# Changes to a helical minibinder against an archaeal phosphohydrolase

Target, a phosphohydrolase from Candidatus Thermoplasmatota (possibly a single domain): MEELLGEVLRRSGEAGVHGLEHALRVMKWALFLGKNVGADLEVLSVAALLHDIVRDGEDHALRSAEEARRILLAHGYDEEFADRVYLAIRDHSYSSGRVPETLEGKVLSDADKLDALGFVGIARVFQYSGSHGRTIVESLEHIREKLLTLPQEMYLETSKVLAEWLVGRVEEFLDGITKELQILDSF

Starting binder, 63 residues: MLTEEEVEEIINEMEKKLEKLAKIYQKRLEKAKDEEEEKEILDAFFIRLLRHIKYFVKKLKEN

Predicted starting complex, target first:
């Protein structure tokens, strides 16, 4: 339990506050979207903070939800609040195949996808690739296959509009880097 | 009633406070001498983190 919180804090330390920075950007998106649609802002804030607390093994979203529930109960939150955070985290991940059952789950899912887009999203892809041995070409393939379709997977209309704008940033990058690589191939 | 600009200001202030808190506790964690001290530091960090979140969420709801 403390070990999992230590993970969040150590990620911030090794990359400065970069590990926590993702959680905070997701929280900012979630609060903006959630206030607009009347979602529970405390549930959203805590869910965003804890949504990536488990990083290893299969079904990271479910395991993070289980750990978040355990941690919240240990720190005096009631079962209803902890269960709402659990559901939001469990169902948030695009890759898990789950569909959010709650408004907070929909907001968190959209917020997490928004952080995968735009110039920030591109930077995150290459940060991951550098740590995992993915080449530039493999990273560009990932961007084309996974990020450009995210607007169609948004639950909220506001999220879709924002995602389309951020995809425009991703398309601008892809056009630029493709042209540069084509120039090099012409030499 | 809060304007969109005021909501953004509150959210940005919260982010800055939480980042600052994380940097303080990161430095303490680096200096921890054993696992017992690490657990104490992490527990204190979590309590403070949730307290700040509760404060800012209340500001977003009431103002």
């Amino acid at each position: 339990m403390e070990e999992l919180l230590g993970e969040v804090l150590r990620r911030s330390g090794e990359a400065g506050v970069h590990g926590l920075e993702h959680a905070l950007r997701v929280m900012k998106w979630a609060l903006f979207l959630g206030k607009n649609v009347g979602a529970d802002l405390e549930v959203l804030s805590v869910a965003a903070l804890l949504h990536d607390i488990v990083r290893d093994g299969e079904d990271h979203a479910l395991r993070s939800a289980e750990e978040a529930r355990r941690i919240l109960l240990a720190h005096g939150y009631d079962e209803e609040f902890a269960d709402r955070v659990y559901l939001a985290i469990r169902d948030h991940s695009y890759s898990s195949g789950r569909v959010p059952e709650t408004l907070e789950g929909k907001v968190l899912s959209d917020a997490d996808k928004l952080d995968a887009l735009g110039f920030v999203g591109i930077a995150r892809v290459f940060q991951y690739s550098g740590s995992h041995g993915r080449t530039i070409v493999e990273s560009l393939e990932h961007i084309r296959e996974k990020l450009l379709t995210l607007p169609q997977e948004m639950y909220l209309e506001t999220s879709k509009v924002l995602a389309e704008w951020l995809v425009g940033r991703v398309e601008e990058f892809l056009d630029g880097i493709t042209k540069e690589l084509q120039i090099l191939d012409s030499f | 009633m809060l304007t969109e600009e005021e909501v953004e200001e509150i959210i940005n202030e919260m982010e800055k406070k939480l980042e600052k808190l994380a940097k303080i506790y990161q430095k303490r964690l680096e200096k921890a001498k054993d696992e017992e001290e690490e657990k104490e530091i992490l527990d204190a960090f979590f309590i403070r983190l949730l307290r700040h979140i509760k404060y800012f969420v209340k500001k977003l709801k009431e103002n």

The binder's two helices lie against a mostly helical site. Target residues such as Leu9, Leu24, Met27, Leu31, Leu41 and Ile71 offer nonpolar surface, with charged Arg10, Glu21, Lys28 and Glu42 alongside. All structures and binding outcomes here are computed, not measured. Each mutant is compared with the parent, the best design up to that point.

## 1. I11M

Following I11M, the complex shows greatly impaired predicted binding. Binder Ile11, in helix 1, rests against target Lys28 and Leu31, while the mutant cannot be placed reliably. Methionine is also nonpolar, so the spot may need isoleucine's compact, branched shape. The starting design remains the parent.

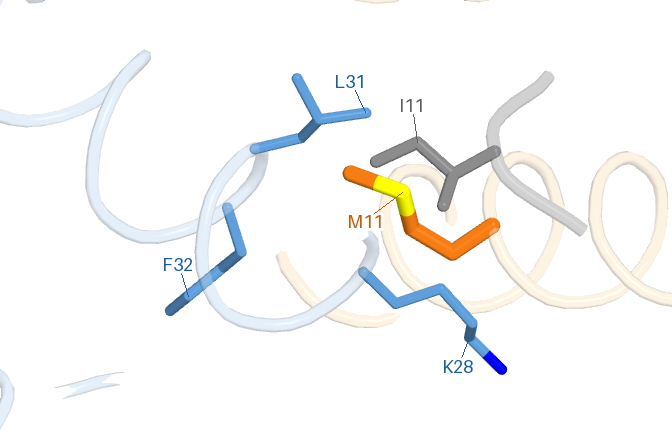
I11M near target Lys28, Leu31 and Phe32, with the old side chain gray, the new one orange and target residues blue. These views use one predicted model apiece and draw its polar contacts as dashes; the text follows the consensus of the predictions, so the two can differ.

## 2. E19R

With the parent as the baseline, E19R greatly raises predicted affinity. Binder Glu19, in helix 1, only packs against target Leu24. Arginine keeps that contact and adds a salt bridge to target Glu21, so complementary charge is the likely benefit. On helix 2, binder Ile53 also gains contact with target Ser45 and Leu49. E19R is carried forward.

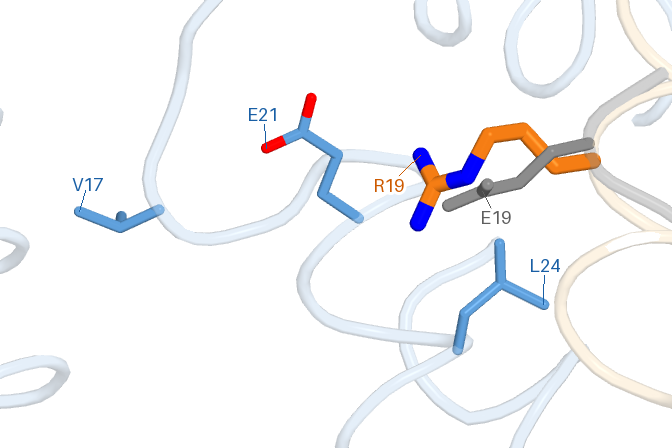
E19R near target Val17, Glu21 and Leu24.

## 3. L49E and L60E

Introducing L49E and L60E greatly decreases predicted affinity, leaving no dependable pose. In the parent's helix 2, Leu49 grazes the target's own Leu49, while Leu60 lies against target Leu31 and Leu41 and makes a backbone hydrogen bond to target Lys35. Carboxylates are costly to bury against leucines, so either change could be responsible. Both are dropped.

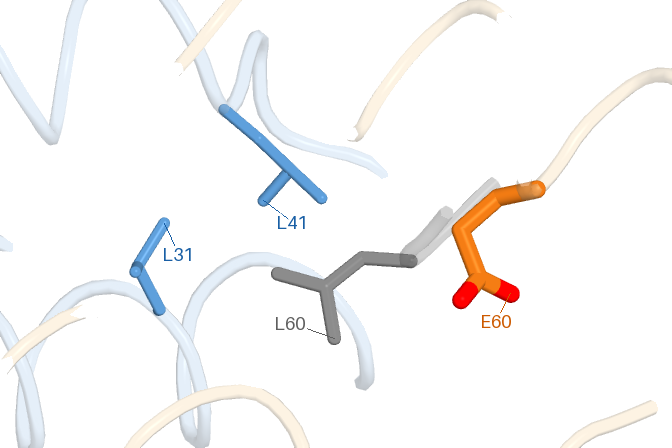
L60E laid onto the parent's pose, near target Leu31 and Leu41.

## 4. M14L, L18I and L50F

Following M14L, L18I and L50F, predicted binding improves. In helix 1, Leu14 keeps methionine's contact with target Met27 but loses target Leu31, and Ile18 adds target Leu49 to its contacts with Leu24 and Met27.

In helix 2, Leu50 touches only target Tyr77, whereas Phe50 also reaches target Val46, Ile71, Leu72 and His75. The ring plausibly fills this largely nonpolar pocket better, though its contribution is not isolated. All three changes join the parent.

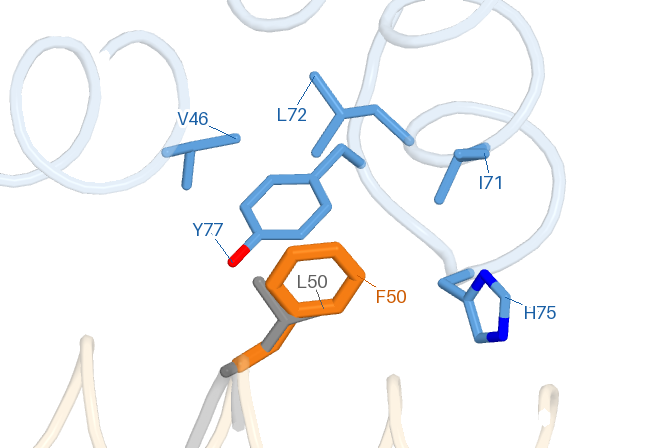
L50F among target Val46, Ile71, Leu72, His75 and Tyr77.

## 5. Q26R, D43A and L49Q

Against the new parent, Q26R, D43A and L49Q sharply lower predicted affinity, and the binder's placement becomes uncertain. Binder Gln26 packs against target Leu9 and Arg10 and hydrogen-bonds to the latter's backbone. Binder Asp43 and Leu49 only brush target His75 and Leu49, respectively. An arginine beside target Arg10 may be repelled, or binder position 49 may need to stay nonpolar. None of the changes is kept.

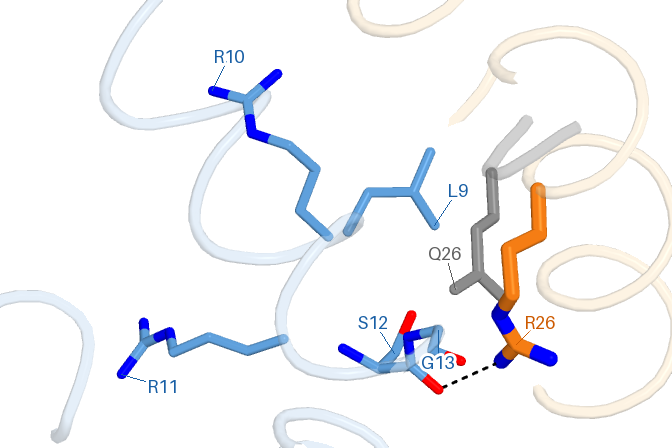
Q26R near target Leu9, Arg10 and Gly13.

## 6. E4A and L14A

Introducing E4A and L14A leaves predicted affinity about the same. Binder Glu4 skims target Phe32 and Leu14 packs against target Met27, but neither alanine keeps a lasting contact. These helix 1 contacts seem dispensable, although a new salt bridge from binder Lys54 to target Glu42 may compensate. The parent stays.

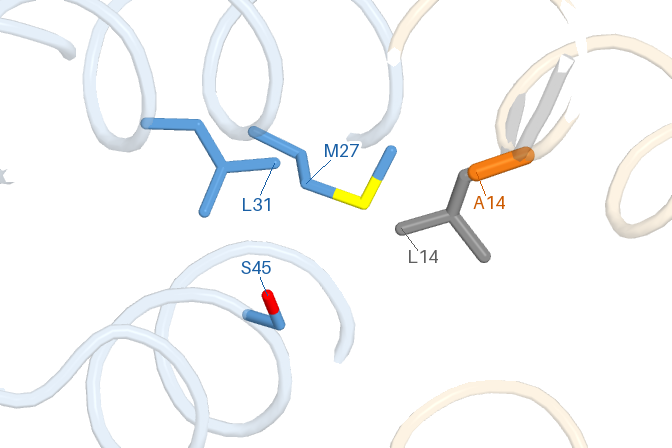
L14A near target Met27, Leu31 and Ser45.

## 7. K39Q and K54E

Following K39Q and K54E, predicted binding is impaired. Both sit in helix 2. Gln39 touches target Glu2, as the lysine does. Binder Lys54 lies against target Glu42 and Tyr77, whereas Glu54 loses that packing and brings a negative charge close to Glu42. Repulsion is the likelier cause, although the changes are not separated. Both are discarded.

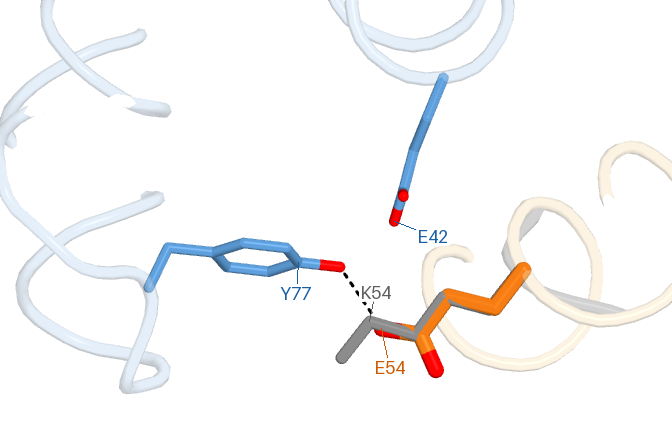
K54E near target Glu42 and Tyr77.

## 8. I11Y, I47T and F50Y

Relative to the parent, I11Y, I47T and F50Y greatly lower predicted affinity, and no trustworthy pose emerges. Binder Ile47 hardly meets target His75, but the other two positions are well engaged. Tyr11 may be too bulky against target Lys28 and Leu31, and Tyr50 may push a hydroxyl into the pocket around target Val46, Ile71 and Leu72. The parent is retained.

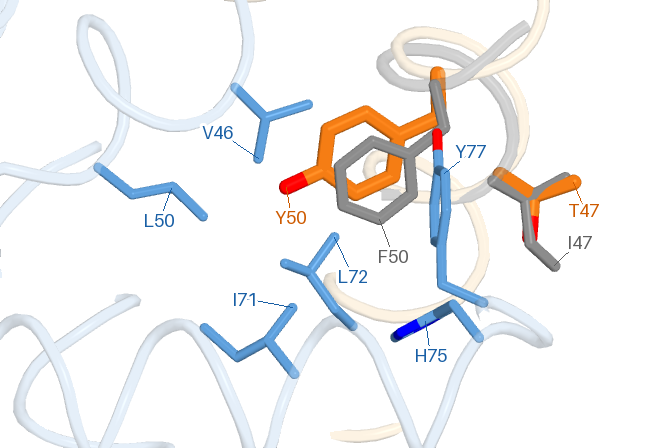
F50Y and I47T laid onto the parent's pose, near target Val46, Ile71, Leu72, His75 and Tyr77.

## 9. L42F, F45W and F46W

Introducing L42F, F45W and F46W into helix 2 leaves predicted affinity essentially unchanged. Phe42 keeps target Leu5 and Gly6 and trades Glu2 for Leu9, while Trp45 still meets target Leu9. Trp46 adds target Leu50 and Ile53 to its contacts with Leu5, Ile71 and His75. Binder Gln26, however, loses its hydrogen bond to the backbone of target Arg10. Larger rings seem to fit without net benefit, and are not adopted.

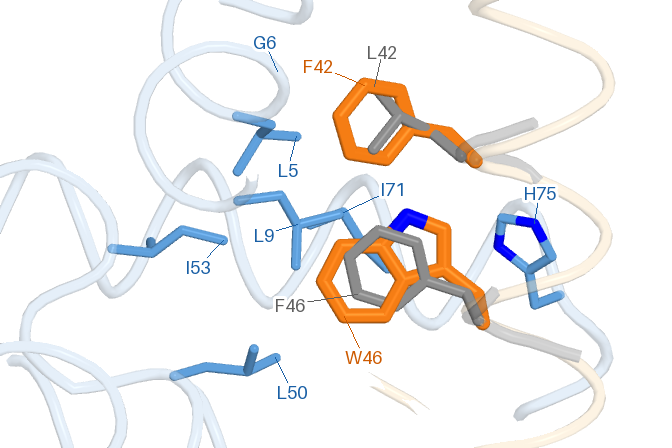
F46W and L42F near target Leu5, Gly6, Leu9, Leu50, Ile53, Ile71 and His75.

## 10. K39P and L42V

Following K39P and L42V, predicted binding is about the same. Pro39, early in helix 2, still touches target Glu2. Binder Leu42 covers target Glu2, Leu5 and Gly6, while the shorter valine reaches only Leu5, suggesting that the other two contacts add little. The parent stands.

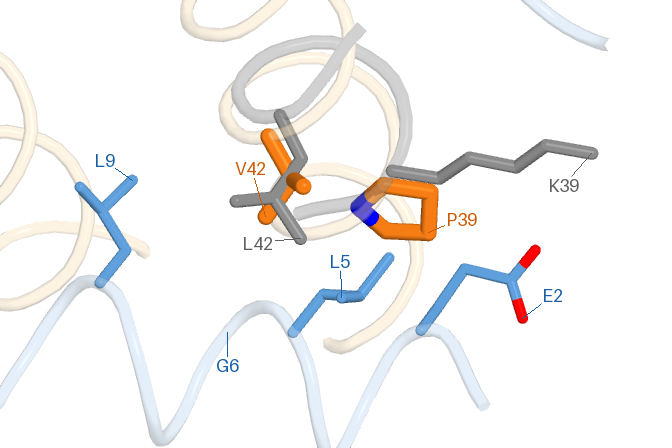
L42V and K39P near target Glu2, Leu5, Gly6 and Leu9.

## 11. K33R and L42V

With the parent as the baseline, K33R and L42V keep predicted affinity level. Binder position 33, in the loop between the helices, has no persistent target contact as lysine or arginine. Val42 again touches only target Leu5, supporting the idea that size matters little here. Neither change is kept.

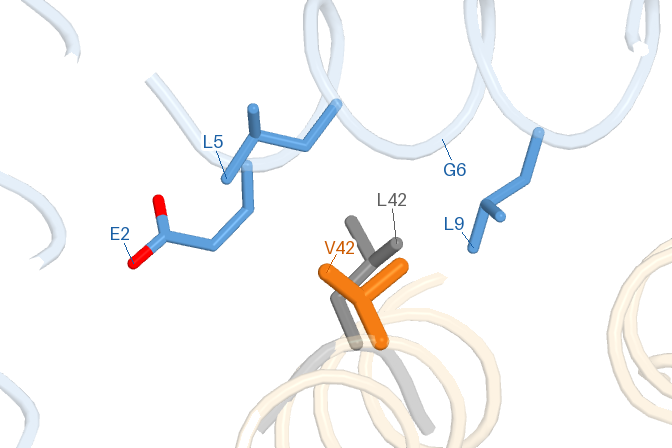
L42V near target Glu2, Leu5, Gly6 and Leu9.

## 12. E15Q and K61N

Introducing E15Q and K61N increases predicted affinity. Binder Glu15, in helix 1, packs against target Leu24 and Lys28 and forms a salt bridge with the lysine. Glutamine keeps the packing and instead hydrogen-bonds to the Leu24 backbone, which its amide can do as a donor. Binder Glu8 takes over the bridge to Lys28.

Near the end of helix 2, Asn61 just grazes target Leu41, where Lys61 has no regular contact. The rearranged polar contacts may explain the gain, but neither change is tested alone. Both are carried forward.

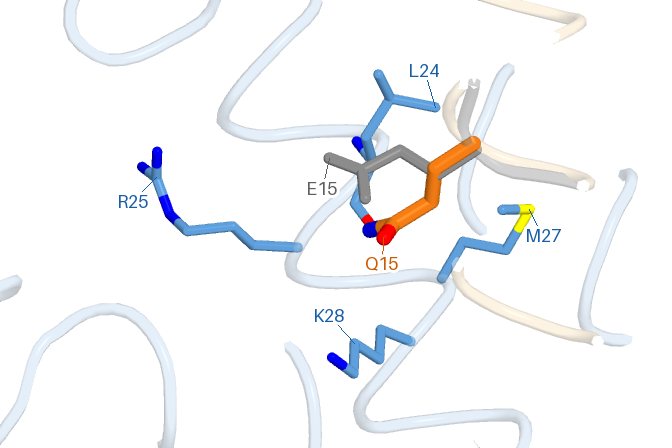
E15Q near target Leu24, Arg25, Met27 and Lys28.

## 13. L42M

Following L42M, the complex shows essentially unchanged predicted binding. In the current parent, binder Leu42 contacts target Leu5, Gly6 and Leu9, and methionine covers the same three. This patch appears to accept varied nonpolar shapes. Leucine stays.

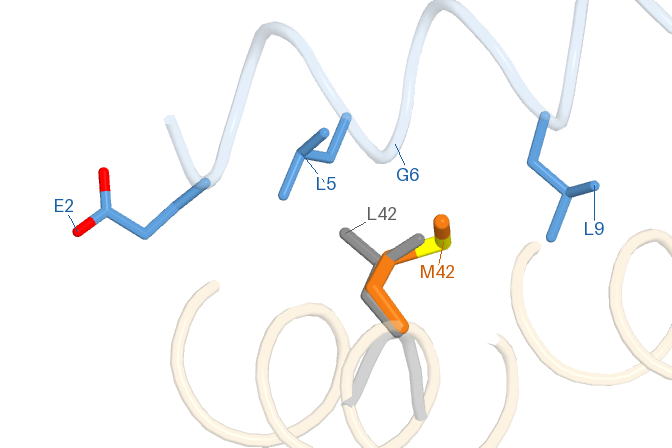
L42M near target Glu2, Leu5, Gly6 and Leu9.

## 14. Q26N, K54N and V57Y

Compared with the parent, Q26N, K54N and V57Y greatly lower predicted affinity. Binder Gln26 hydrogen-bonds to the backbones of target Arg10 and Gly13, but the shorter asparagine only packs against target Leu9. Asn54 scarcely reaches target Glu42 and Tyr77, losing lysine's hydrogen bond to the tyrosine. Tyr57 keeps valine's contacts with target Leu41 and Glu42.

The bridge from binder Glu8 to target Lys28 also disappears. Lost polar contacts are a plausible cause, though tyrosine's bulk could contribute. All three changes are dropped.

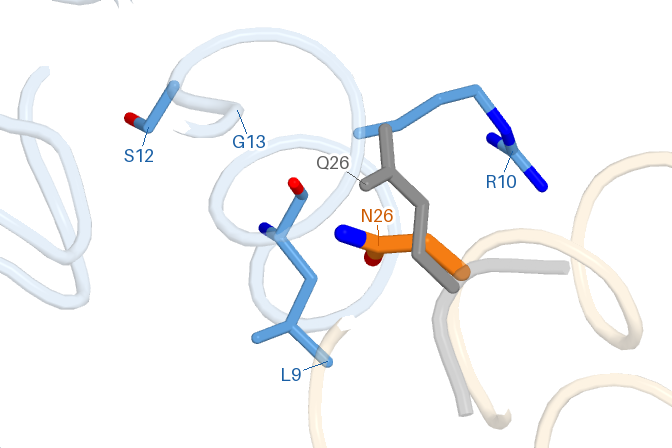
Q26N near target Leu9, Arg10, Ser12 and Gly13.

## 15. V7I

Introducing V7I leaves predicted affinity about where it is. Binder Val7, early in helix 1, touches target Lys35, and isoleucine's extra carbon also reaches target Phe32. This added contact at the edge of the site seems to be worth little. Valine is retained.

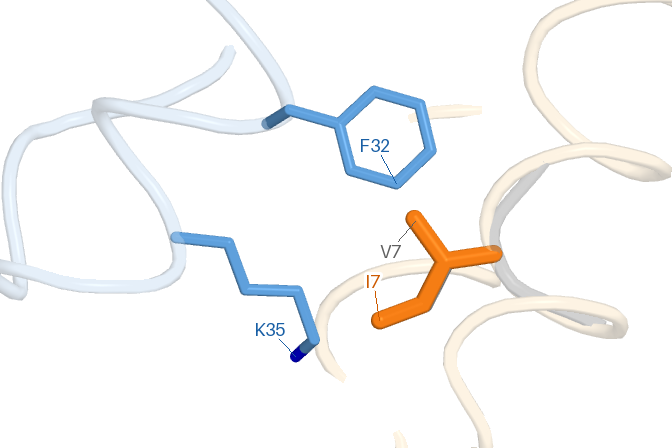
V7I near target Phe32 and Lys35.

## 16. I18V and I47M

Following I18V and I47M, predicted binding holds steady. Val18 keeps target Leu24 but loses isoleucine's contacts with target Met27 and Leu49. Met47, like Ile47, only skims target His75. The contacts do not clearly explain why the reduced packing is tolerated. The parent is unchanged.

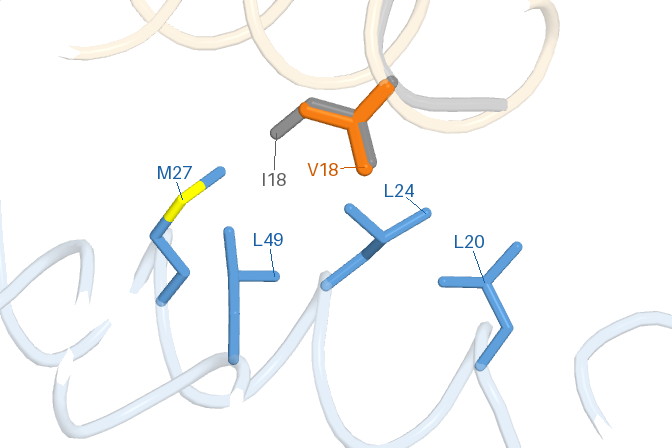
I18V near target Leu20, Leu24, Met27 and Leu49.

## 17. L60R

With the parent as the baseline, L60R greatly lowers predicted affinity. Arginine still touches target Leu41 but loses leucine's contact with target Leu31 and the backbone hydrogen bond to target Lys35. Binder Val7, Glu8 and Ile18 also lose contacts. A charged side chain probably suits this leucine patch poorly, consistent with the mutant containing L60E. The change is discarded.

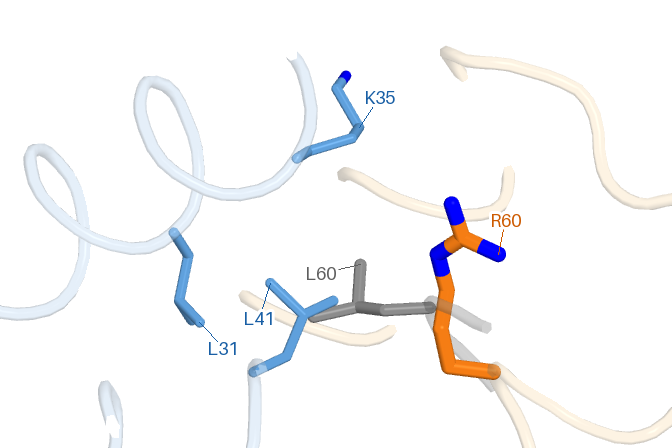
L60R near target Leu31, Lys35 and Leu41.

## What the predictions favor

The best design is mutant 12, which carries M14L, E15Q, L18I, E19R, L50F and K61N and is predicted to bind far better than the start, in a confidently modelled pose.

Final binder: MLTEEEVEEIINELQKKIRKLAKIYQKRLEKAKDEEEEKEILDAFFIRLFRHIKYFVKKLNEN

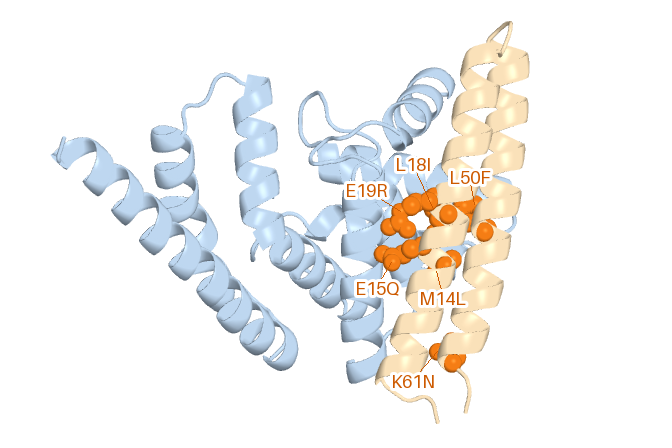
The final complex, with the target pale blue, the binder pale orange and side chains that differ from the start as orange spheres.

The predictions favor well-fitted nonpolar side chains on the binder: Ile11 against target Lys28 and Leu31, Leu60 against target Leu31 and Leu41, and Phe50 in the pocket of target Val46, Ile71, Leu72, His75 and Tyr77.

Around these, they favor polar groups with suitable charge and reach. Binder Arg19 pairs with target Glu21, Glu8 with target Lys28, and Lys54 lies against target Glu42 and Tyr77. Binder Gln15 and Gln26 hydrogen-bond to the target's backbone. Single changes support Ile11, Arg19 and Leu60, while the other preferences are inferred from combined changes and contacts.

Binder position 42 accepts several nonpolar residues, 14 and 18 tolerate smaller ones, and extra bulk at 7, 45 and 46 brings no predicted gain. The predictions argue against methionine at 11 and charge at 60. More tentatively, they disfavor tyrosine at 11, 50 or 57, polar residues at 49, an acid at 54, arginine at 26, and shorter side chains at 26 or 54.